# Tuning a minibinder against a Rhododendron S-protein homolog

The target, an S-protein homolog from Rhododendron (possibly a single domain of it): MSYHTNHVLLLALTLMAMHQSPVAKSVTLAIGSVFIFNQVPGPLNIHCQSDHKDFGPRTLPPFDVLEWNVSIVIGKTEVYSCDMSSGNLHGRFDLFDSRTDWNTERCGIKNFDCSWKVAEDGVFLFSAKKGDYVVQYPWSK

The starting minibinder, 89 residues long: MPELINIGARVDEEGIAEMKILFRFEDRLRVARVKVPATEEVLREIAEELRRDFGAEILAARRPSEREYTIAFRLPKSGRRFTLRFLFR

Here is the predicted structure of the unmutated complex.
């Protein structure tokens, strides 16, 4: 009987589901995460930043994910914009806006988890209402 | 039961596949990272696990070239389709 792949995916998801996020020190309404999944067939050059934080330029290999946490704090607004390119594809996109992504229209209301898929045909956000990715931005040009 | 949202894989120079699995559980999105040898036998067993444990309909589980193994599947509850590619160097 083979045991080396038996339930490997289910066990990994179960173990990660038990993991808890750290508690912030400031007054925080919510803690969420932004996920950017590279699904173009090549490397994705990406540079995400806000007025208060700059993640620096990165090259995300094909099928890899970039992840960071966001905090919603009373009286503070935060917008993360990302410059992206891969081959002839390019654009600059707002991937998190604490004012709008806080309510349930783009990201979840409870924990503000925003899942982006970057593909050859556009930049998609996972919609909990539709249960699927929905295109939010076309590539430039 | 965790809800699969997205999945991708990368094969390193040593032939180890690292899968990154985005899933939803209790209204949170999380990423699980799984490393397996990227042999055809192991990758075929990953496809069987998707079918068995996640109810996936396997549309293809094959090696279209020397540099690629592909698992295409559909989750019947949502109707969503996935293409999981393992690209070899």
């Amino acid at each position: 009987m083979s045991y080396h792949t038996n339930h490997v995916l289910l066990l990994a998801l179960t173990l990660m589901a038990m993991h808890q996020s750290p508690v912030a020190k400031s007054v925080t309404l919510a803690i969420g995460s932004v996920f950017i999944f590279n699904q173009v067939p090549g490397p994705l050059n990406i540079h995400c930043q806000s007025d208060h934080k700059d993640f620096g330029p990165r090259t995300l290999p094909p099928f890899d994910v970039l992840e960071w946490n966001v905090s919603i704090v009373i009286g503070k607004t935060e917008v993360y914009s990302c410059d992206m390119s891969s081959g002839n594809l390019h654009g600059r996109f707002d991937l998190f806006d604490s004012r709008t992504d806080w309510n349930t229209e783009r990201c979840g209301i409870k924990n503000f988890d925003c899942s982006w898929k970057v593909a050859e045909d556009g930049v998609f956000l996972f919609s909990a209402k539709k249960g699927d990715y929905v295109v939010q931005y076309p590539w430039s040009k | 039961m965790p809800e699969l949202i997205n999945i991708g894989a990368r094969v390193d120079e040593e032939g180890i596949a690292e899968m990154k699995i985005l899933f939803r559980f209790e209204d949170r999105l999380r990423v699980a990272r799984v490393k397996v040898p990227a042999t055809e036998e192991v990758l075929r067993e990953i496809a069987e696990e998707l079918r068995r444990d996640f109810g996936a309909e396997i549309l293809a589980a094959r090696r279209p070239s020397e540099r690629e193994y592909t698992i295409a599947f559909r989750l019947p509850k949502s109707g969503r389709r996935f293409t999981l590619r393992f690209l070899f160097r």

The site lay mostly on the target's β-strands. These offered aromatic and aliphatic side chains, including Phe35, Phe37, Phe63, Val65, Phe126 and Tyr133, alongside the acidic Asp64, Glu67, Asp113 and Asp132. Loops added Gln39, Pro61, Pro62 and Asn111.

All structures and effects on binding described here were computed, not measured. Each design was compared with the parent sequence, meaning the best one so far. The first parent was the starting minibinder, which the model could not place reliably on the target.

## 1. L29K

L29K, in the binder's third strand, made the design less likely to bind, by the model. Neither version had a dependable pose, so contacts could not explain why lysine fared worse than hydrophobic leucine. Leu29 stayed.

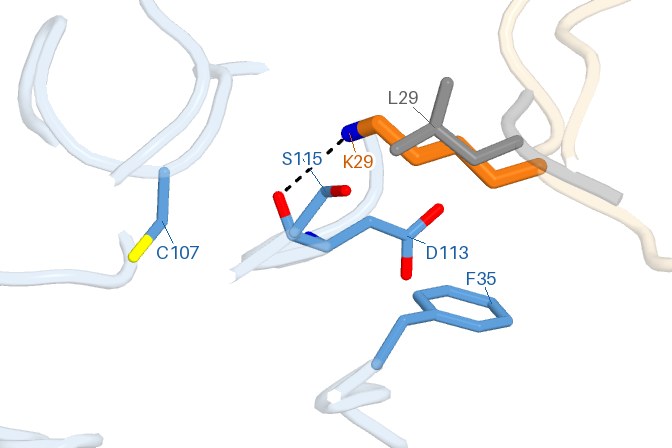
L29K with target Phe35, Cys107, Asp113 and Ser115; close-ups show the old side chain in gray, the new one in orange and target residues in blue. The close-ups each come from a single predicted structure, whose polar contacts are dashed; the text follows the consensus of the predictions, so the two can differ.

## 2. R28N and E49N

R28N in the third strand and E49N in the first helix left predicted binding about the same. Both exchanged a charge for a neutral amide, but the binder's placement remained too uncertain to interpret. Neither was kept.

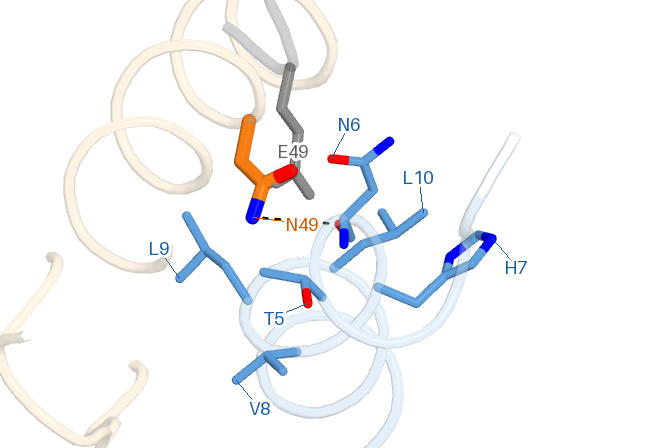
E49N with the target stretch from Thr5 to Leu10.

## 3. R30Q and E45D

The calculation was indifferent to R30Q in the third strand paired with E45D in the first helix. Binder Gln30 rested against target Met16, outside the site described above, while Asp45 found no lasting partner. The parent sequence was retained.

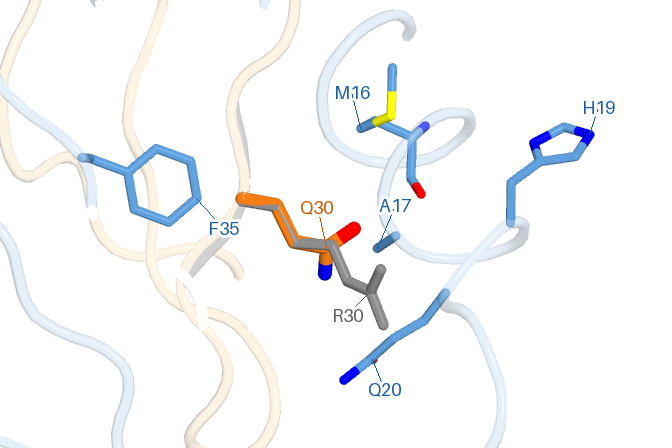
R30Q with target Met16, Ala17, His19, Gln20 and Phe35.

## 4. N6V and A9W

Together, N6V and A9W were expected to reduce affinity. They made the binder's first strand more hydrophobic and, at position 9, much bulkier. With no trustworthy pose and no separate test of either, the cause remained open, and both were dropped.

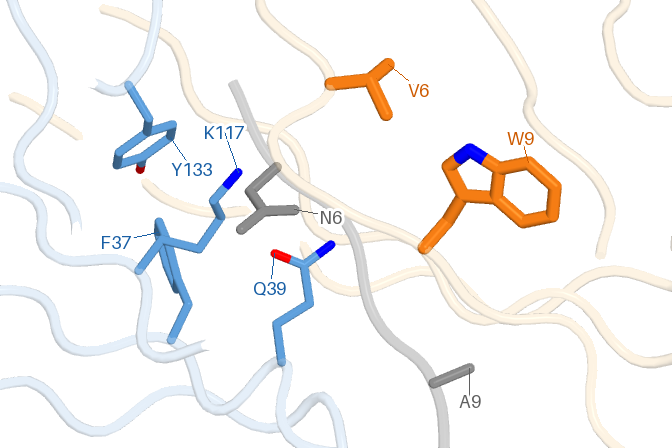
N6V and A9W with target Phe37, Gln39, Lys117 and Tyr133.

## 5. D27G

D27G made no appreciable difference to predicted binding. Glycine removed a charge from a binder loop and would allow it more flexibility, but the model still could not settle on a pose. The parent sequence stood.

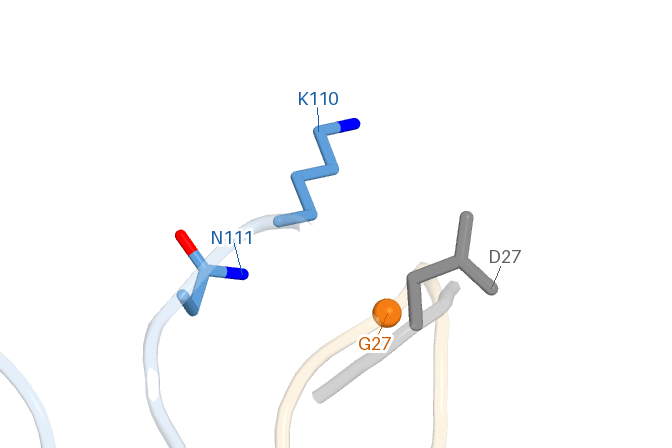
D27G with target Lys110 and Asn111.

## 6. E49V and R62E

With E49V in the first helix and R62E in the fourth strand, the design was far more likely to bind, by the model. The binder now had a defined pose, yet neither Val49 nor Glu62 touched the target consistently. An indirect effect on the binder's fold or charge distribution was plausible, though neither substitution could be credited alone. Both entered the parent sequence.

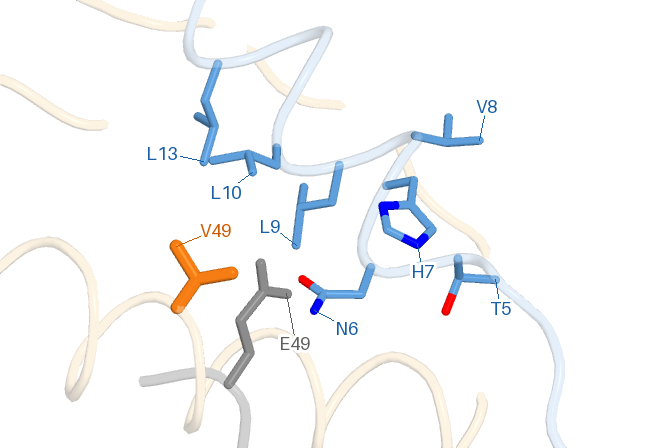
E49V with target Thr5 through Leu10, and Leu13.

## 7. D27G and P64K

The loop substitutions D27G and P64K left expected affinity essentially unchanged. Binder Asp27 had formed a salt bridge with target Lys110 and a backbone hydrogen bond to target Asn111. Gly27 kept only the hydrogen bond, which needs no side chain, and binder Arg28 stopped packing against Asn111. Binder position 64 had no regular partner before or after. The lost contacts may have mattered little or been offset. The pair was not adopted.

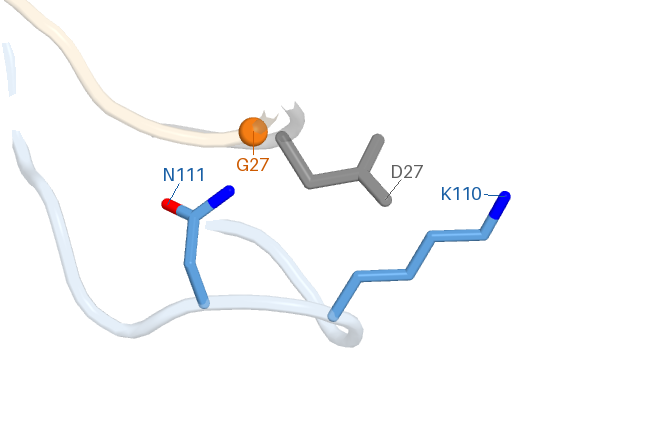
D27G beside target Lys110 and Asn111.

## 8. G8Y

The calculation strongly disfavored G8Y, in the first strand. Binder Gly8 had only grazed target Phe37 and Phe63, whereas tyrosine packed against both. Elsewhere, however, binder Lys20 lost its packing on Phe37, and binder Arg33 lost its salt bridge to target Glu67. The ring probably acted as a wedge, gaining local contact at the expense of the wider fit. Glycine stayed.

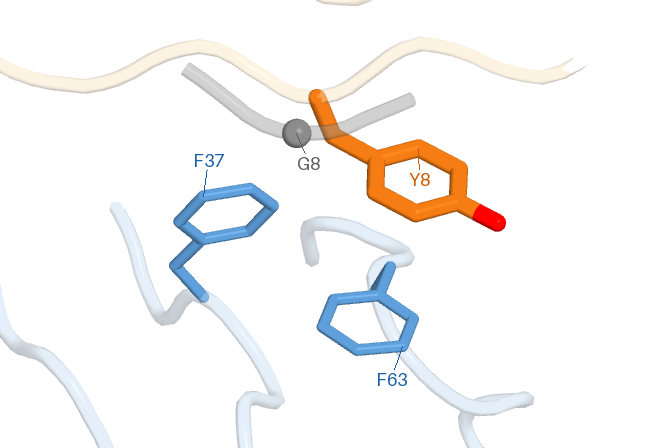
G8Y with target Phe37 and Phe63.

## 9. F23W and I46M

F23W in the second strand, combined with I46M in the first helix, was expected to reduce affinity sharply. Binder Phe23 had lain against target Ala17, while Ile46 had no persistent contact. Afterward the binder could no longer be placed with confidence. The larger indole may have fitted poorly, or methionine may have disturbed the binder's own packing. Both were discarded.

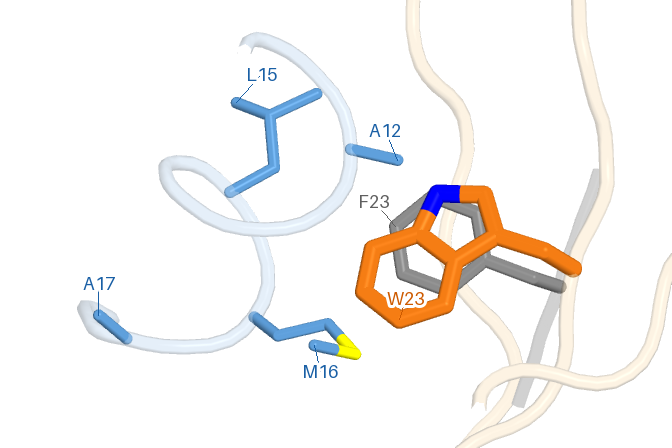
F23W with target Ala12, Leu15, Met16 and Ala17.

## 10. L29M

L29M, in the third strand, was expected to enhance affinity. Like leucine, methionine packed against target Phe35, Asp113 and Ser115 and made a backbone hydrogen bond to Asp113. Since the partners were unchanged, the gain may have come from an unbranched, flexible chain fitting the same surface more closely. Lysine, also flexible but charged, had been disfavored in design 1, suggesting that nonpolar character mattered too. Met29 was carried forward.

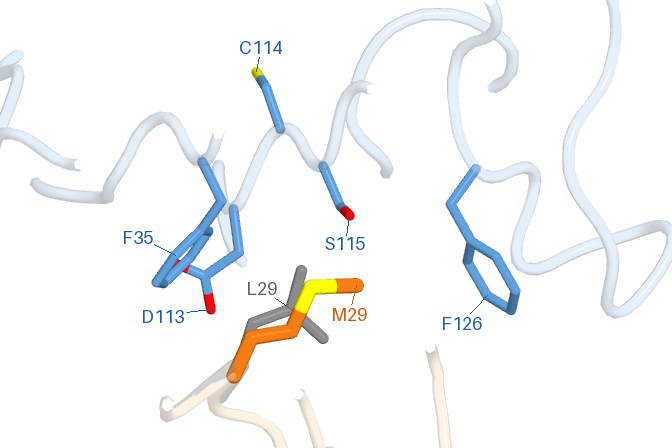
L29M with target Phe35, Asp113, Cys114, Ser115 and Phe126.

## 11. S78T

By the model, S78T left the design about as likely to bind as before. Serine and threonine in this binder loop both merely brushed target Gly131, so the added methyl group apparently had little to engage. Ser78 remained.

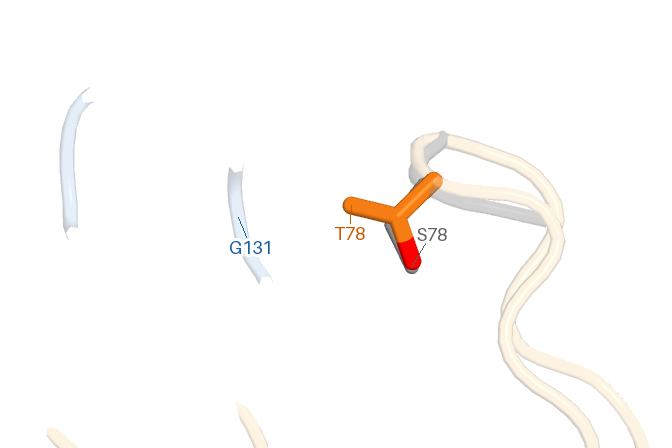
S78T near target Gly131, with the old binder laid onto the new pose.

## 12. K20S

K20S, in the second strand, was favored by the calculation. Lysine had packed against target Phe37, Asp64 and Val65 and formed a salt bridge with Asp64. Serine kept the Phe37 contact and hydrogen-bonded to the backbone of target Phe63. Meanwhile, binder Arg10 gained packing on target Pro61 and a hydrogen bond to the backbone of target Pro62.

The shorter side chain probably let this region settle closer, showing how a salt bridge can be worth trading for a better overall fit. Ser20 joined the parent sequence.

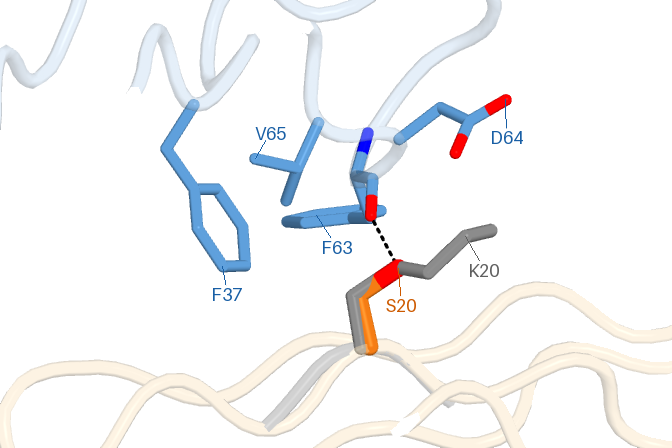
K20S with target Phe37, Phe63, Asp64 and Val65, the old binder superimposed on the new pose.

## 13. G8V and L22F

G8V and L22F, in the first and second strands, made the design much less likely to bind, by the model. Binder Gly8 had lightly touched target Phe37 and Phe63, and binder Leu22 had packed against target Phe35. With both enlarged, no reliable pose remained. Crowding at position 8 would agree with design 8, although Phe22 could also have been responsible. Neither was kept.

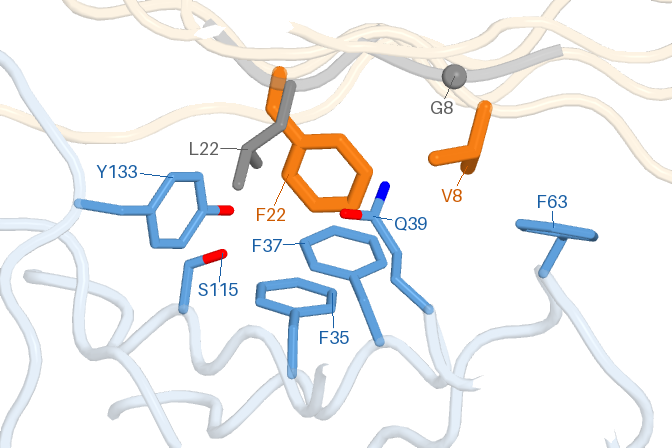
L22F and G8V with target Phe35, Phe37, Gln39, Phe63, Ser115 and Tyr133.

## 14. S20P and M29L

The calculation disfavored S20P combined with the reversion M29L. Binder Pro20 lay against target Phe37, Asp64 and Val65 but, having no hydrogen-bond donor, lost the bond to the Phe63 backbone. Binder Arg10 also lost its bond to target Pro62. Leu29 kept the familiar contacts but missed target Phe126, which Met29 had reached in this parent sequence. Either substitution could have contributed, and both were rejected.

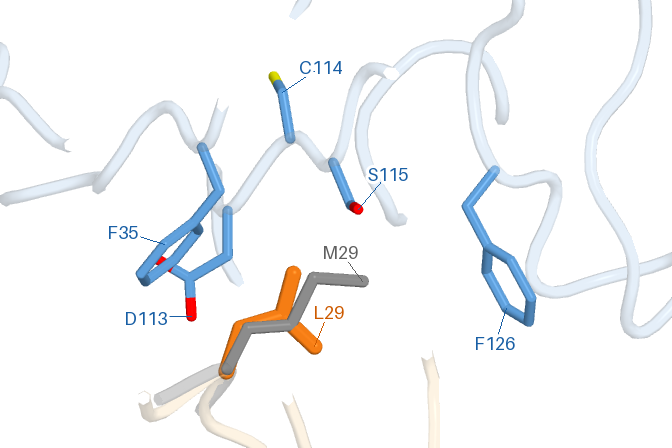
M29L with target Phe35, Asp113, Cys114, Ser115 and Phe126.

## 15. E18H and D27G

E18H in the second strand, together with the loop substitution D27G, was expected to enhance affinity. The contacts did not explain why: binder position 18 had no stable partner either way, and Gly27 simply preserved the backbone hydrogen bond to target Asn111.

Removing negative charges may have suited a site rich in acidic residues. Earlier designs containing D27G had shown no gain, but they had different parents, so His18 could not be given sole credit. Both were carried forward.

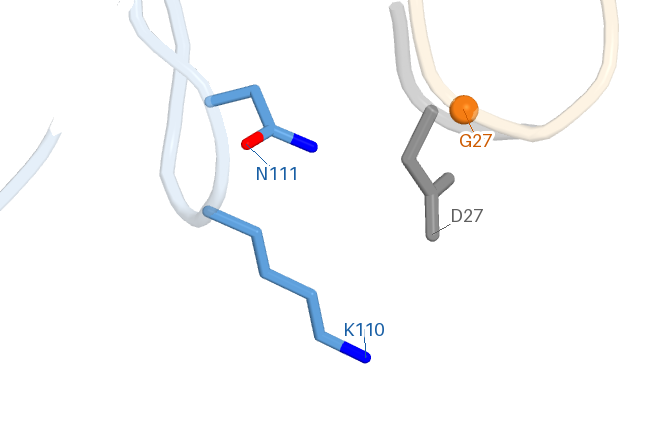
D27G next to target Lys110 and Asn111.

## 16. G8F

By the model, G8F left the binder far less likely to bind. Phenylalanine packed against target Phe37 and Phe63, which glycine had only skimmed, but the pose shifted. Binder Arg10 lost a salt bridge to target Asp64, binder Ser20 its hydrogen bond to the Phe63 backbone, and binder Leu22 its contact with Phe37. The resemblance to G8Y pointed to bulk, rather than tyrosine's hydroxyl, as the likely problem. Gly8 was retained.

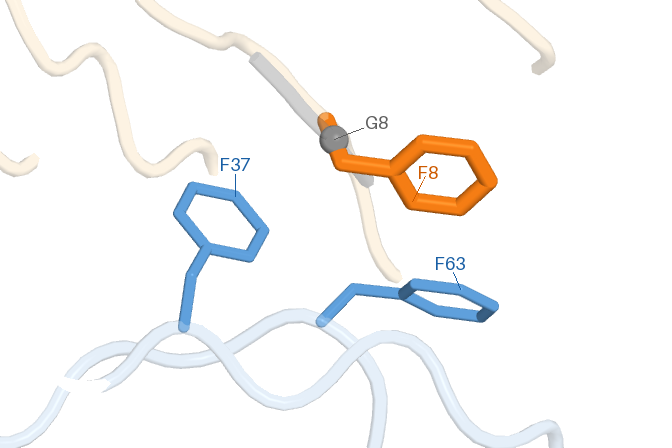
G8F with target Phe37 and Phe63.

## 17. R10I and R28H

R10I in the first strand and R28H in the third were heavily disfavored by the calculation. Binder Arg10 had packed against target Pro61 and paired with target Asp64, whereas isoleucine touched only target Pro62. Binder Arg28 had hydrogen-bonded to target Ser33, packed against Asn111 and Asp113, and formed a salt bridge with Asp113. Histidine, shorter and mostly neutral, scarcely reached Asn111 and Asp113.

Binder Arg33 gained a salt bridge to Asp64, but this apparently could not replace the reach and charge of the missing arginines. The parent sequence was kept.

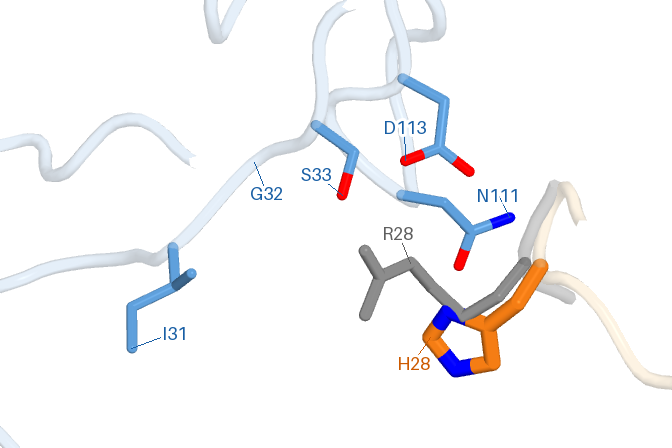
R28H with target Ile31, Gly32, Ser33, Asn111 and Asp113.

## 18. N6M and R10W

A large reduction in affinity was expected from N6M with R10W, both in the first strand. Met6 kept asparagine's packing on target Phe37 and Tyr133 and added Gln39 and Lys117, but gave up the hydrogen bond to Gln39. Trp10 packed against target Pro61 and Asp64, replacing the Asp64 salt bridge with a hydrogen bond.

The pose moved as well. Binder Ser20 switched its hydrogen bond from the target's Phe63 backbone to Asp64, and binder Arg28 lost its bond to target Ser33. Binder Arg33 gained a salt bridge with Asp64, and binder Leu87 met Phe63. The added contacts seemingly did not compensate for the original polar network, and neither substitution was adopted.

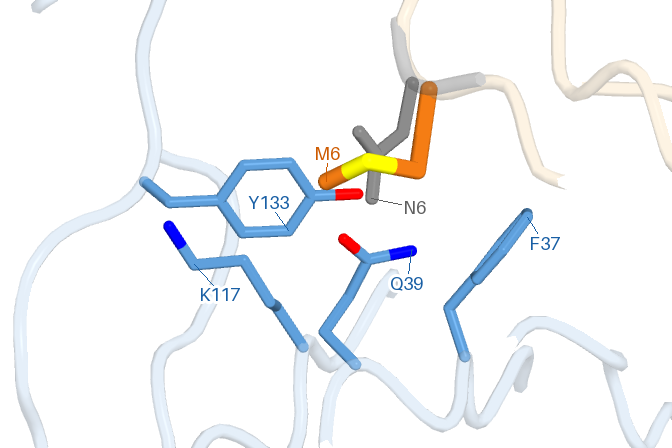
N6M with target Phe37, Gln39, Lys117 and Tyr133.

## The resulting binder

Design 15 was the best overall. It carried E18H, K20S, D27G, L29M, E49V and R62E, had a confidently predicted interface, and was far more likely to bind than the start, by the model.

Its sequence: MPELINIGARVDEEGIAHMSILFRFEGRMRVARVKVPATEEVLREIAEVLRRDFGAEILAAERPSEREYTIAFRLPKSGRRFTLRFLFR

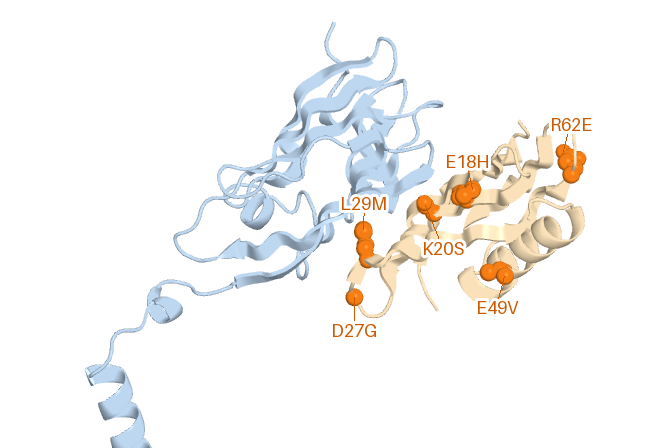
The final complex, with the target in pale blue, the binder in pale orange and side chains that differ from the start as orange spheres.

## What this target wants from a binder

The predictions favored an interface carried mainly by the binder's first three strands, with nonpolar side chains against the target's hydrophobic patches. Binder Ile5 met target Phe126 and Tyr133, Leu22 met Phe35 and Phe37, and Val31 met Val65. At binder position 29, beside target Phe35, flexible, nonpolar methionine was preferred.

Long, positive side chains matched the target's acids: binder Arg10 with Asp64, Arg28 with Asp113, Arg33 with Glu67 and Arg80 with Asp132. Compact polar residues supplied hydrogen bonds, from binder Asn6 to target Gln39 and from binder Ser20 to the Phe63 backbone. Glycine sufficed at position 27, which bonded through its backbone. Binder positions 5, 31, 33 and 80 were never varied, so their roles rested on the modelled structure alone. Val49 and Glu62 were favored as a pair despite lacking stable contacts.

The calculation disfavored designs that enlarged binder Gly8, put lysine at position 29, or replaced Arg10 together with Arg28 or Asn6. Larger rings at positions 22 and 23 and proline at 20 also appeared in disfavored designs, though only in pairs. Above all, the predictions argued against extra local packing that came at the cost of the surrounding hydrogen bonds and salt bridges.